# Redesigning a minibinder against a SprT-like domain-containing protein

The target is a SprT-like domain-containing protein from the Patescibacteria group.

Target: MRTQEEIIKNLFPHICKILKVEGLHFRPMRRVGEINTKKSYAVGRINLKTKTITLDLYTPKKREPKKISSILRVLAHEIAHIQKPPYYQKYGGRLIIRKHYPRFYKQVNKNIEVMKGDRVVGKYFRLIKN

Starting binder, the first reference: EIYLEFRRDDFEEFWRWVAKENPMSDEDLQRIRELYAEFRAAGMDDVDAMFAAGKKAVAEVERRRREQQ

The two are predicted to dock like this:
Amino acid sequence: MRTQEEIIKNLFPHICKILKVEGLHFRPMRRVGEINTKKSYAVGRINLKTKTITLDLYTPKKREPKKISSILRVLAHEIAHIQKPPYYQKYGGRLIIRKHYPRFYKQVNKNIEVMKGDRVVGKYFRLIKN
Amino acid sequence: EIYLEFRRDDFEEFWRWVAKENPMSDEDLQRIRELYAEFRAAGMDDVDAMFAAGKKAVAEVERRRREQQ
């Protein structure tokens, strides 16, 4: 039986292949202790320079293993930042960065649908438990 | 370096754009909050509850849209 980290690590190259992205790296997020869920907190991130995706594999309060499908949905989101990158827009004489926009969210959903349709990855979306 | 995060606050806007054809309305997004509360009361973890609520709400919206044709 493999840990969440081993499962994601083993799936990661295949997921990148079916989503047609290259040069990405996976790391588990390292946290100590309970996250305050009454405030905003991150469940995943990508460093666009290093192409490193960091995912929290555990629940915020109890630090129990997350459902693999929940981790994969976060991964789909972070990969979408490579596929639909941030852009700068002039607004009122300032330059603002747009990171999360409608076409970005549509790409996230497309990534999830590709994963769900894949023979290997899709099974994790049908599991009731981790 | 640019760090881009998926944060707890991003979940509702994510779900707005998941439904086929048209974005979810503010009323549809409110349904997600209700389902999330139900799942949390049943003991589901925060992130799992957020995805379960969103998935269920999208299915409800898409079924309603099919029935209205």
């Amino acid at each position: 039986m493999r840990t969440q980290e081993e499962i994601i690590k083993n799936l990661f190259p295949h997921i990148c292949k079916i989503l047609k992205v290259e040069g990405l790296h996976f790391r588990p997020m390292r946290r100590v202790g309970e996250i305050n869920t009454k405030k905003s907190y991150a469940v995943g991130r990508i460093n666009l320079k290093t192409k490193t995706i960091t995912l929290d594999l555990y629940t915020p309060k109890k630090r129990e293993p997350k459902k693999i499908s929940s981790i994969l949905r976060v991964l789909a989101h972070e990969i979408a930042h490579i596929q639909k990158p941030p852009y700068y827009q002039k607004y009122g004489g300032r330059l603002i960065i747009r990171k999360h926009y409608p076409r970005f969210y549509k790409q996230v959903n497309k990534n999830i649908e590709v994963m769900k349709g894949d023979r290997v990855v899709g099974k994790y979306f049908r599991l009731i438990k981790n | 370096e640019i760090y881009l995060e998926f944060r707890r606050d991003d979940f509702e806007e994510f779900w707005r754009w998941v439904a086929k054809e048209n974005p979810m309305s503010d009323e549809d997004l409110q349904r997600i909050r209700e389902l999330y509360a139900e799942f949390r009361a049943a003991g589901m973890d925060d992130v799992d509850a957020m995805f379960a609520a969103g998935k269920k709400a999208v299915a409800e919206v898409e079924r309603r849209r099919r029935e209205q044709q």

The structures here are models, and every effect on binding comes from a computed interface score, not from an experiment.

## 1. L4F and V47P

This mutant carried two changes, L4F on the binder's first strand and V47P on its third helix. The predicted verdict was an impaired binder, so the reference stayed. Leu4 had paired backbone to backbone with the target's Ile46 and packed against its Leu48, His81, Pro86 and Lys99, while Val47 lay against the target's Lys66. The mutant could not be placed reliably, so there are no new contacts to compare. Phenylalanine is bulkier than leucine and may have crowded that site, but the two changes can't be separated.

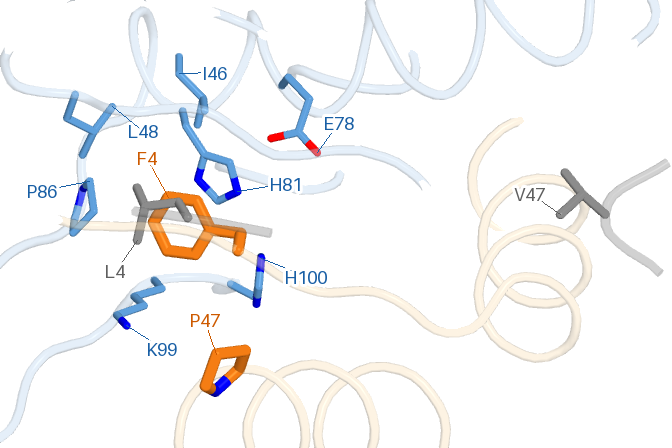
Close-up of L4F and V47P with target residues Ile46, Leu48, Glu78, His81, Pro86, Lys99 and His100; the old side chains are gray, the new ones orange and the target's residues blue. Here and below, any dashes link polar atoms that lie close in one sampled model; the text counts only contacts that most of the models share.

## 2. W15E

The single change W15E fell on the binder's first helix. With it, the binder's hold on the target was predicted to be weaker, and the reference was kept. Trp15 had made only slight contact with the target's Arg73, and the mutant's own pose was too uncertain to read. The contacts don't explain this result: there was little to lose, and glutamate's charge is opposite to that of Arg73.

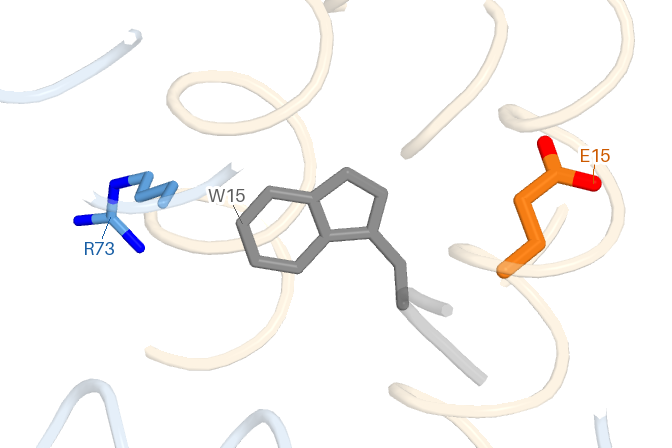
Close-up of W15E, laid onto the earlier design's pose, with target residue Arg73.

## 3. V47A

V47A trimmed a side chain on the binder's third helix. Relative to the reference, binding was predicted to deteriorate, and the change was dropped. Val47 had rested against the target's Lys66, and no trustworthy position emerged for Ala47. Alanine is smaller and still nonpolar, so the likeliest cost was lost packing surface.

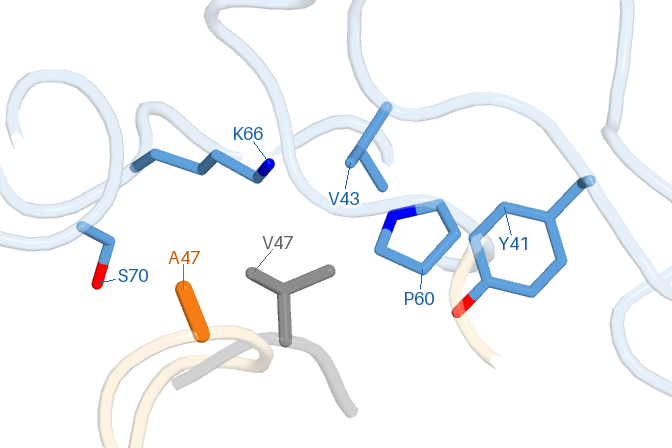
Close-up of V47A with target residues Tyr41, Val43, Pro60, Lys66 and Ser70.

## 4. L4Y and D46H

L4Y, on the first strand, was joined by D46H on the third helix. The computed verdict was again an impaired binder, and the reference did not move. Leu4 had the strand pairing and nonpolar packing described above, and Asp46 had hydrogen-bonded to the target's Tyr41. Neither new side chain could be located with confidence. Tyrosine, like phenylalanine, is larger than leucine, which may be part of the problem, though D46H could equally be to blame.

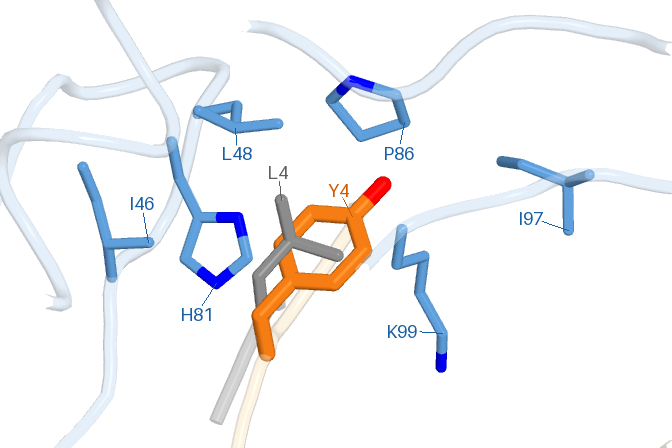
Close-up of L4Y with target residues Ile46, Leu48, His81, Pro86, Ile97 and Lys99.

## 5. W17L

W17L replaced a large aromatic side chain on the binder's first helix with a smaller nonpolar one. The binder's hold on the target was predicted to be far stronger, and this mutant became the reference. Leu17 packed on the target's Pro102 and Tyr105, just as Trp17 had. Elsewhere, the binder's Glu13 gained a hydrogen bond to the target's His100 but lost its packing on Tyr105, and the backbone of Phe6 lost a hydrogen bond to the target's Glu78. Leucine seems nonpolar enough to keep the contact, but these modest shifts don't account for so large a gain.

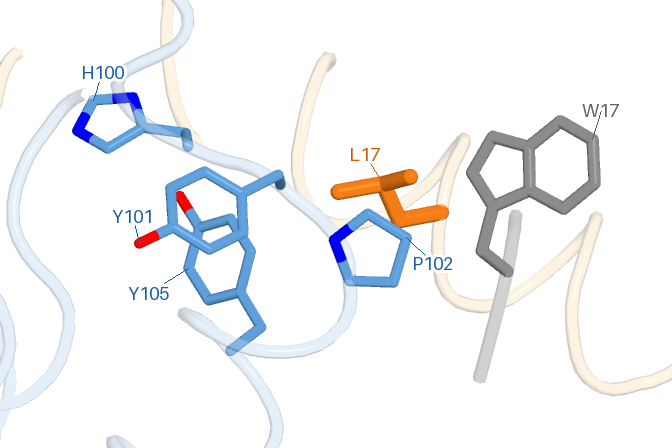
Close-up of W17L, with the old binder laid onto the new pose, and target residues His100, Tyr101, Pro102 and Tyr105.

## 6. I2E and D46E

I2E sat in the loop before the first strand, and D46E on the third helix. Relative to the reference, binding was predicted to deteriorate badly, so neither was carried forward. Ile2 had paired through its backbone with the target's Leu48 and packed on Lys49; Glu2 held no lasting contact. Asp46 had hydrogen-bonded to the target's Tyr41 and formed a salt bridge with its Lys66, whereas Glu46 only grazed Lys66 and Val43. Glutamate has the same charge as aspartate but is longer, so size may matter at position 46.

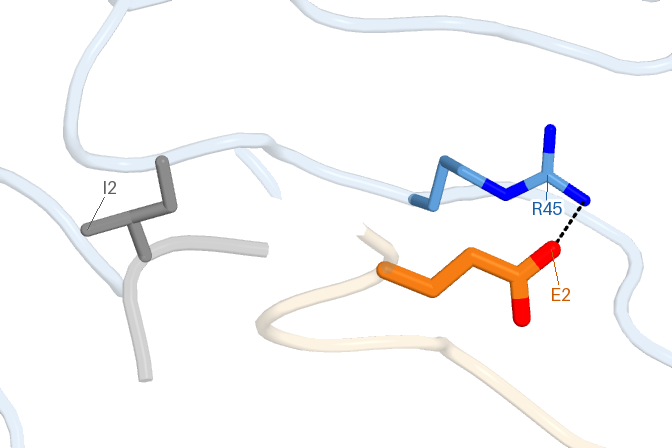
Close-up of I2E, with the old binder laid onto the new pose, and target residue Arg45.

## 7. D10T and F39Y

D10T changed the first helix and F39Y the second. The predicted verdict was a severely impaired binder, and the reference stood. Asp10 had packed on the target's His100, while Phe39 had no steady contact with the target. The model offered no dependable pose for the pair. Threonine gives up aspartate's negative charge beside His100, which may have contributed.

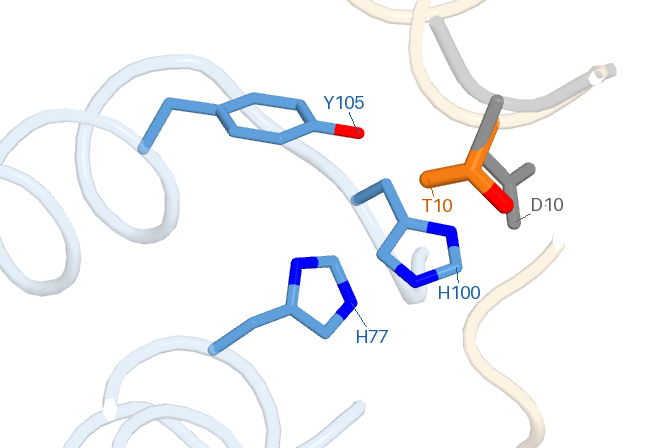
Close-up of D10T with target residues His77, His100 and Tyr105.

## 8. L4F and D45E

Here L4F returned, this time with D45E in the loop before the third helix. The binder's hold on the target was predicted to be far weaker, and the reference was unchanged. Leu4 now packed on the target's Ile46 as well as its earlier neighbors. Asp45 had hydrogen-bonded to the backbone of the target's Lys67 and packed on Lys67 and Ser70. The mutant's contacts could not be resolved. Both new side chains are larger than the old ones, so crowding is a plausible cause at either site.

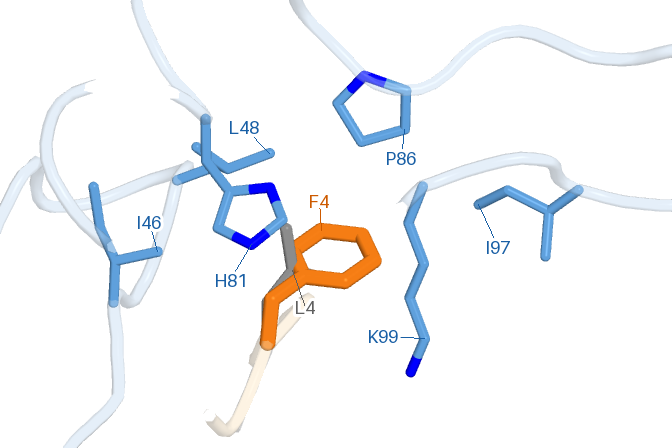
Close-up of L4F with target residues Ile46, Leu48, His81, Pro86, Ile97 and Lys99.

## 9. E5W and R7L

Both changes, E5W and R7L, fell on the first strand. Relative to the reference, binding was predicted to deteriorate sharply, and both were discarded. Glu5 had formed a salt bridge with the target's Arg45. Arg7 had hydrogen-bonded to the target's Ser40, backbone included, and packed on Ser40, Tyr41 and Ala42. No clear pose replaced these contacts. Tryptophan and leucine are both uncharged, so the salt bridge at least could not have survived.

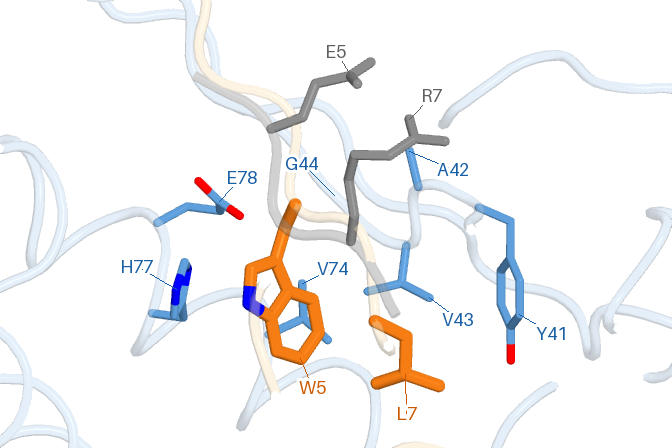
Close-up of E5W and R7L with target residues Tyr41, Ala42, Val43, Gly44, Val74, His77 and Glu78.

## 10. R7F and R40W

R7F changed the first strand again, and R40W the second helix. The computed verdict was a severely impaired binder, so the reference held. Arg40 had no steady contact with the target, whereas Arg7 had its hydrogen bonds to Ser40 and packing nearby. The new arrangement was left undefined. A phenylalanine side chain cannot hydrogen-bond as arginine does, a likely cost if position 7 was responsible.

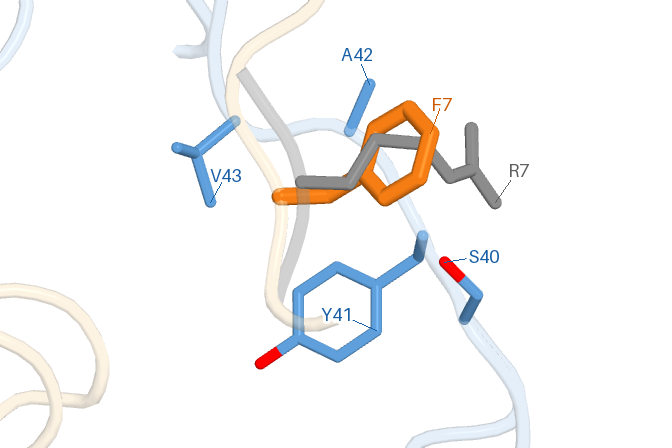
Close-up of R7F with target residues Ser40, Tyr41, Ala42 and Val43.

## 11. E21D and F51E

E21D lay on the first helix and F51E on the third. The binder's hold on the target was predicted to be much weaker, and the reference remained. Glu21 had only brushed the target's Pro102, but Phe51 had packed on its Arg73, Val108 and Ile112. The mutant gave no pose worth interpreting. A charged glutamate probably suits nonpolar Val108 and Ile112 poorly, though E21D was not tested apart.

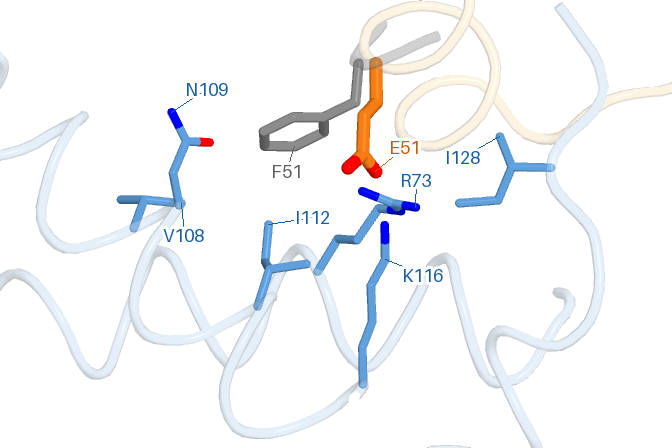
Close-up of F51E, laid onto the earlier design's pose, with target residues Arg73, Val108, Asn109, Ile112, Lys116 and Ile128.

## 12. R7E and D10Y

R7E reversed a charge on the first strand, and D10Y put an aromatic ring on the first helix. Relative to the reference, binding was predicted to deteriorate heavily, and neither was kept. Arg7 had held the target's Ser40, and Asp10 had packed on its His100. What replaced those contacts remained unclear. Glutamate is shorter than arginine and oppositely charged, so it may not have stood in for it at Ser40.

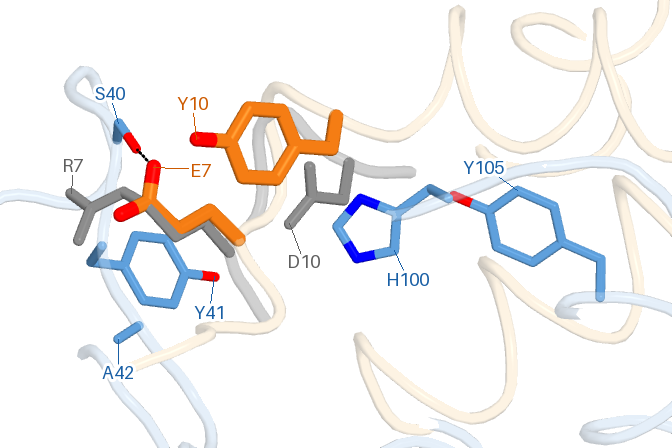
Close-up of R7E and D10Y with target residues Ser40, Tyr41, Ala42, His100 and Tyr105.

## 13. R8Q and L17W

R8Q and L17W both lay on the first helix, the second restoring the tryptophan of the starting binder. The predicted verdict was an improved binder, and the pair became the reference. Gln8 kept Arg8's backbone pairing with the target's Tyr41 and its packing there. Trp17 still covered Pro102 and Tyr105 and added Lys106 and Asn109, as its larger size would allow. The binder's Asp9 gained contacts with the target's Ser40, while Arg7 lost some of its own. Which change helped is not known.

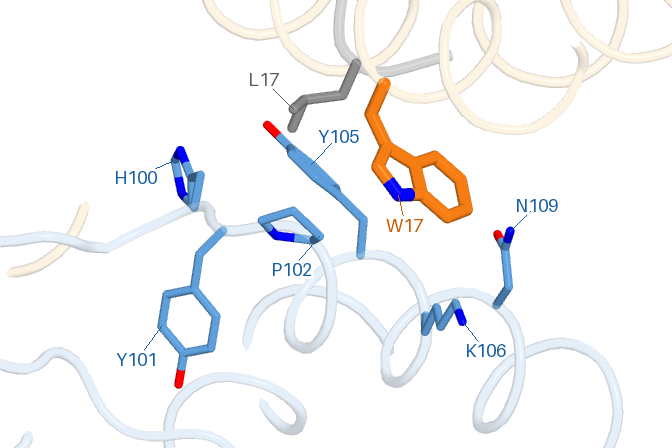
Close-up of L17W with target residues His100, Tyr101, Pro102, Tyr105, Lys106 and Asn109.

## 14. W17E

W17E, made alone, put a charge at the same first-helix position. The binder's hold on the target was predicted to be far weaker, and the reference was retained. Trp17 had packed on the target's Pro102, Tyr105, Lys106 and Asn109; Glu17 could not be confidently placed. Leucine had kept the packing on Pro102 and Tyr105, so the likely fault was the loss of a nonpolar side chain.

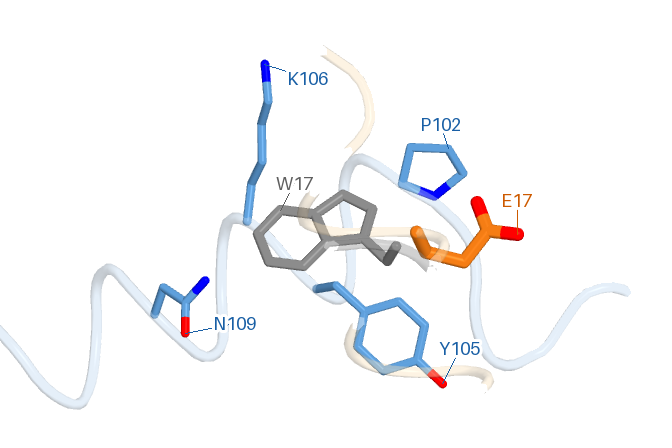
Close-up of W17E with target residues Pro102, Tyr105, Lys106 and Asn109.

## 15. D48Y and F51Y

D48Y and F51Y put two tyrosines on the third helix. Relative to the reference, binding was predicted to deteriorate greatly, and both were set aside. Asp48 had formed a salt bridge with the target's Arg73 and hydrogen bonds to Ser69 and the backbone of Ser70. Phe51 had packed on Arg73 and Ile112. The model did not settle on new contacts. Tyrosine lacks the negative charge that paired with Arg73, a probable loss, but the share due to F51Y is unknown.

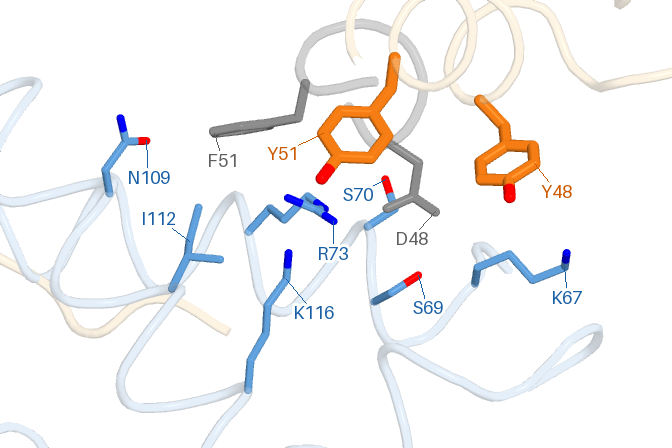
Close-up of F51Y and D48Y, laid onto the earlier design's pose, with target residues Lys67, Ser69, Ser70, Arg73, Asn109, Ile112 and Lys116.

## 16. I2T and Y3E

I2T lay in the opening loop and Y3E at the start of the first strand. The predicted verdict was an improved binder, and both changes were carried forward. Thr2 kept Ile2's backbone pairing with the target's Leu48 and its packing on Lys49. Tyr3 had hydrogen-bonded to and packed on the target's Asn47, while Glu3 packed on Arg45 instead. Glutamate's charge is opposite to arginine's, which may favor that swap, but the two changes were not tested separately.

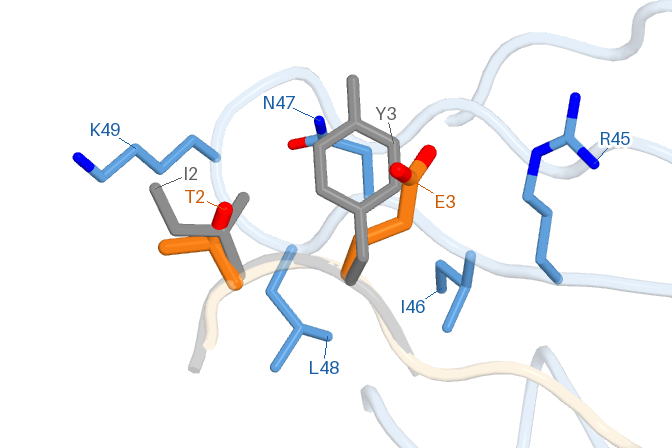
Close-up of I2T and Y3E with target residues Arg45, Ile46, Asn47, Leu48 and Lys49.

## The final design

That last mutant was the overall best, predicted to bind far better than the starting binder. It differs from the start by I2T, Y3E and R8Q; position 17 is tryptophan again.

Final binder: ETELEFRQDDFEEFWRWVAKENPMSDEDLQRIRELYAEFRAAGMDDVDAMFAAGKKAVAEVERRRREQQ

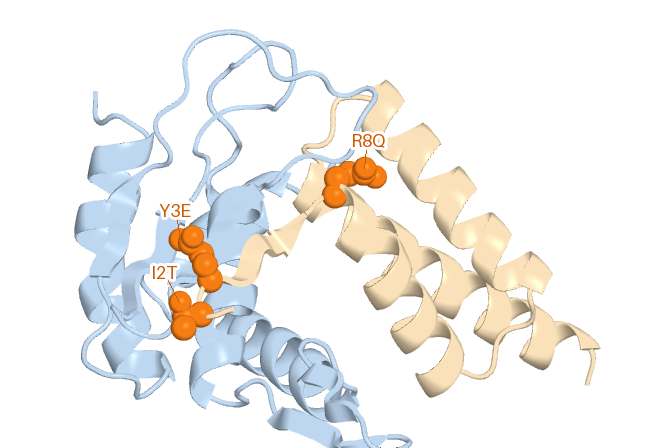
The whole final complex, with the target pale blue, the binder pale orange and the side chains that differ from the start shown as orange spheres.

## What this target wants from a binder

The predictions favor a first strand that pairs with the target's Val43 to Leu48 stretch. Leucine looks best at position 4: phenylalanine and tyrosine both fared worse there, though always alongside another change. Arginine is favored at position 7, beside Ser40 and Tyr41, with the same caveat. At position 2, threonine was accepted and glutamate was not, again in pairs.

On the first helix, position 17 needs a nonpolar side chain against Pro102 and Tyr105. Leucine and tryptophan both served, and glutamate alone was predicted to be very costly. Trp15 is also best kept, for reasons the contacts don't show.

On the third helix, valine is preferred to alanine at position 47, and phenylalanine at 51 appears to suit the nonpolar patch around Ile112. Aspartates at 45, 46 and 48 face Lys66, Lys67 and Arg73, and every replacement tried fared worse, though never alone.

The predictions advise against charge in the nonpolar contacts at 17 and probably 51, against extra bulk at position 4, and against giving up the acids that face the target's basic residues.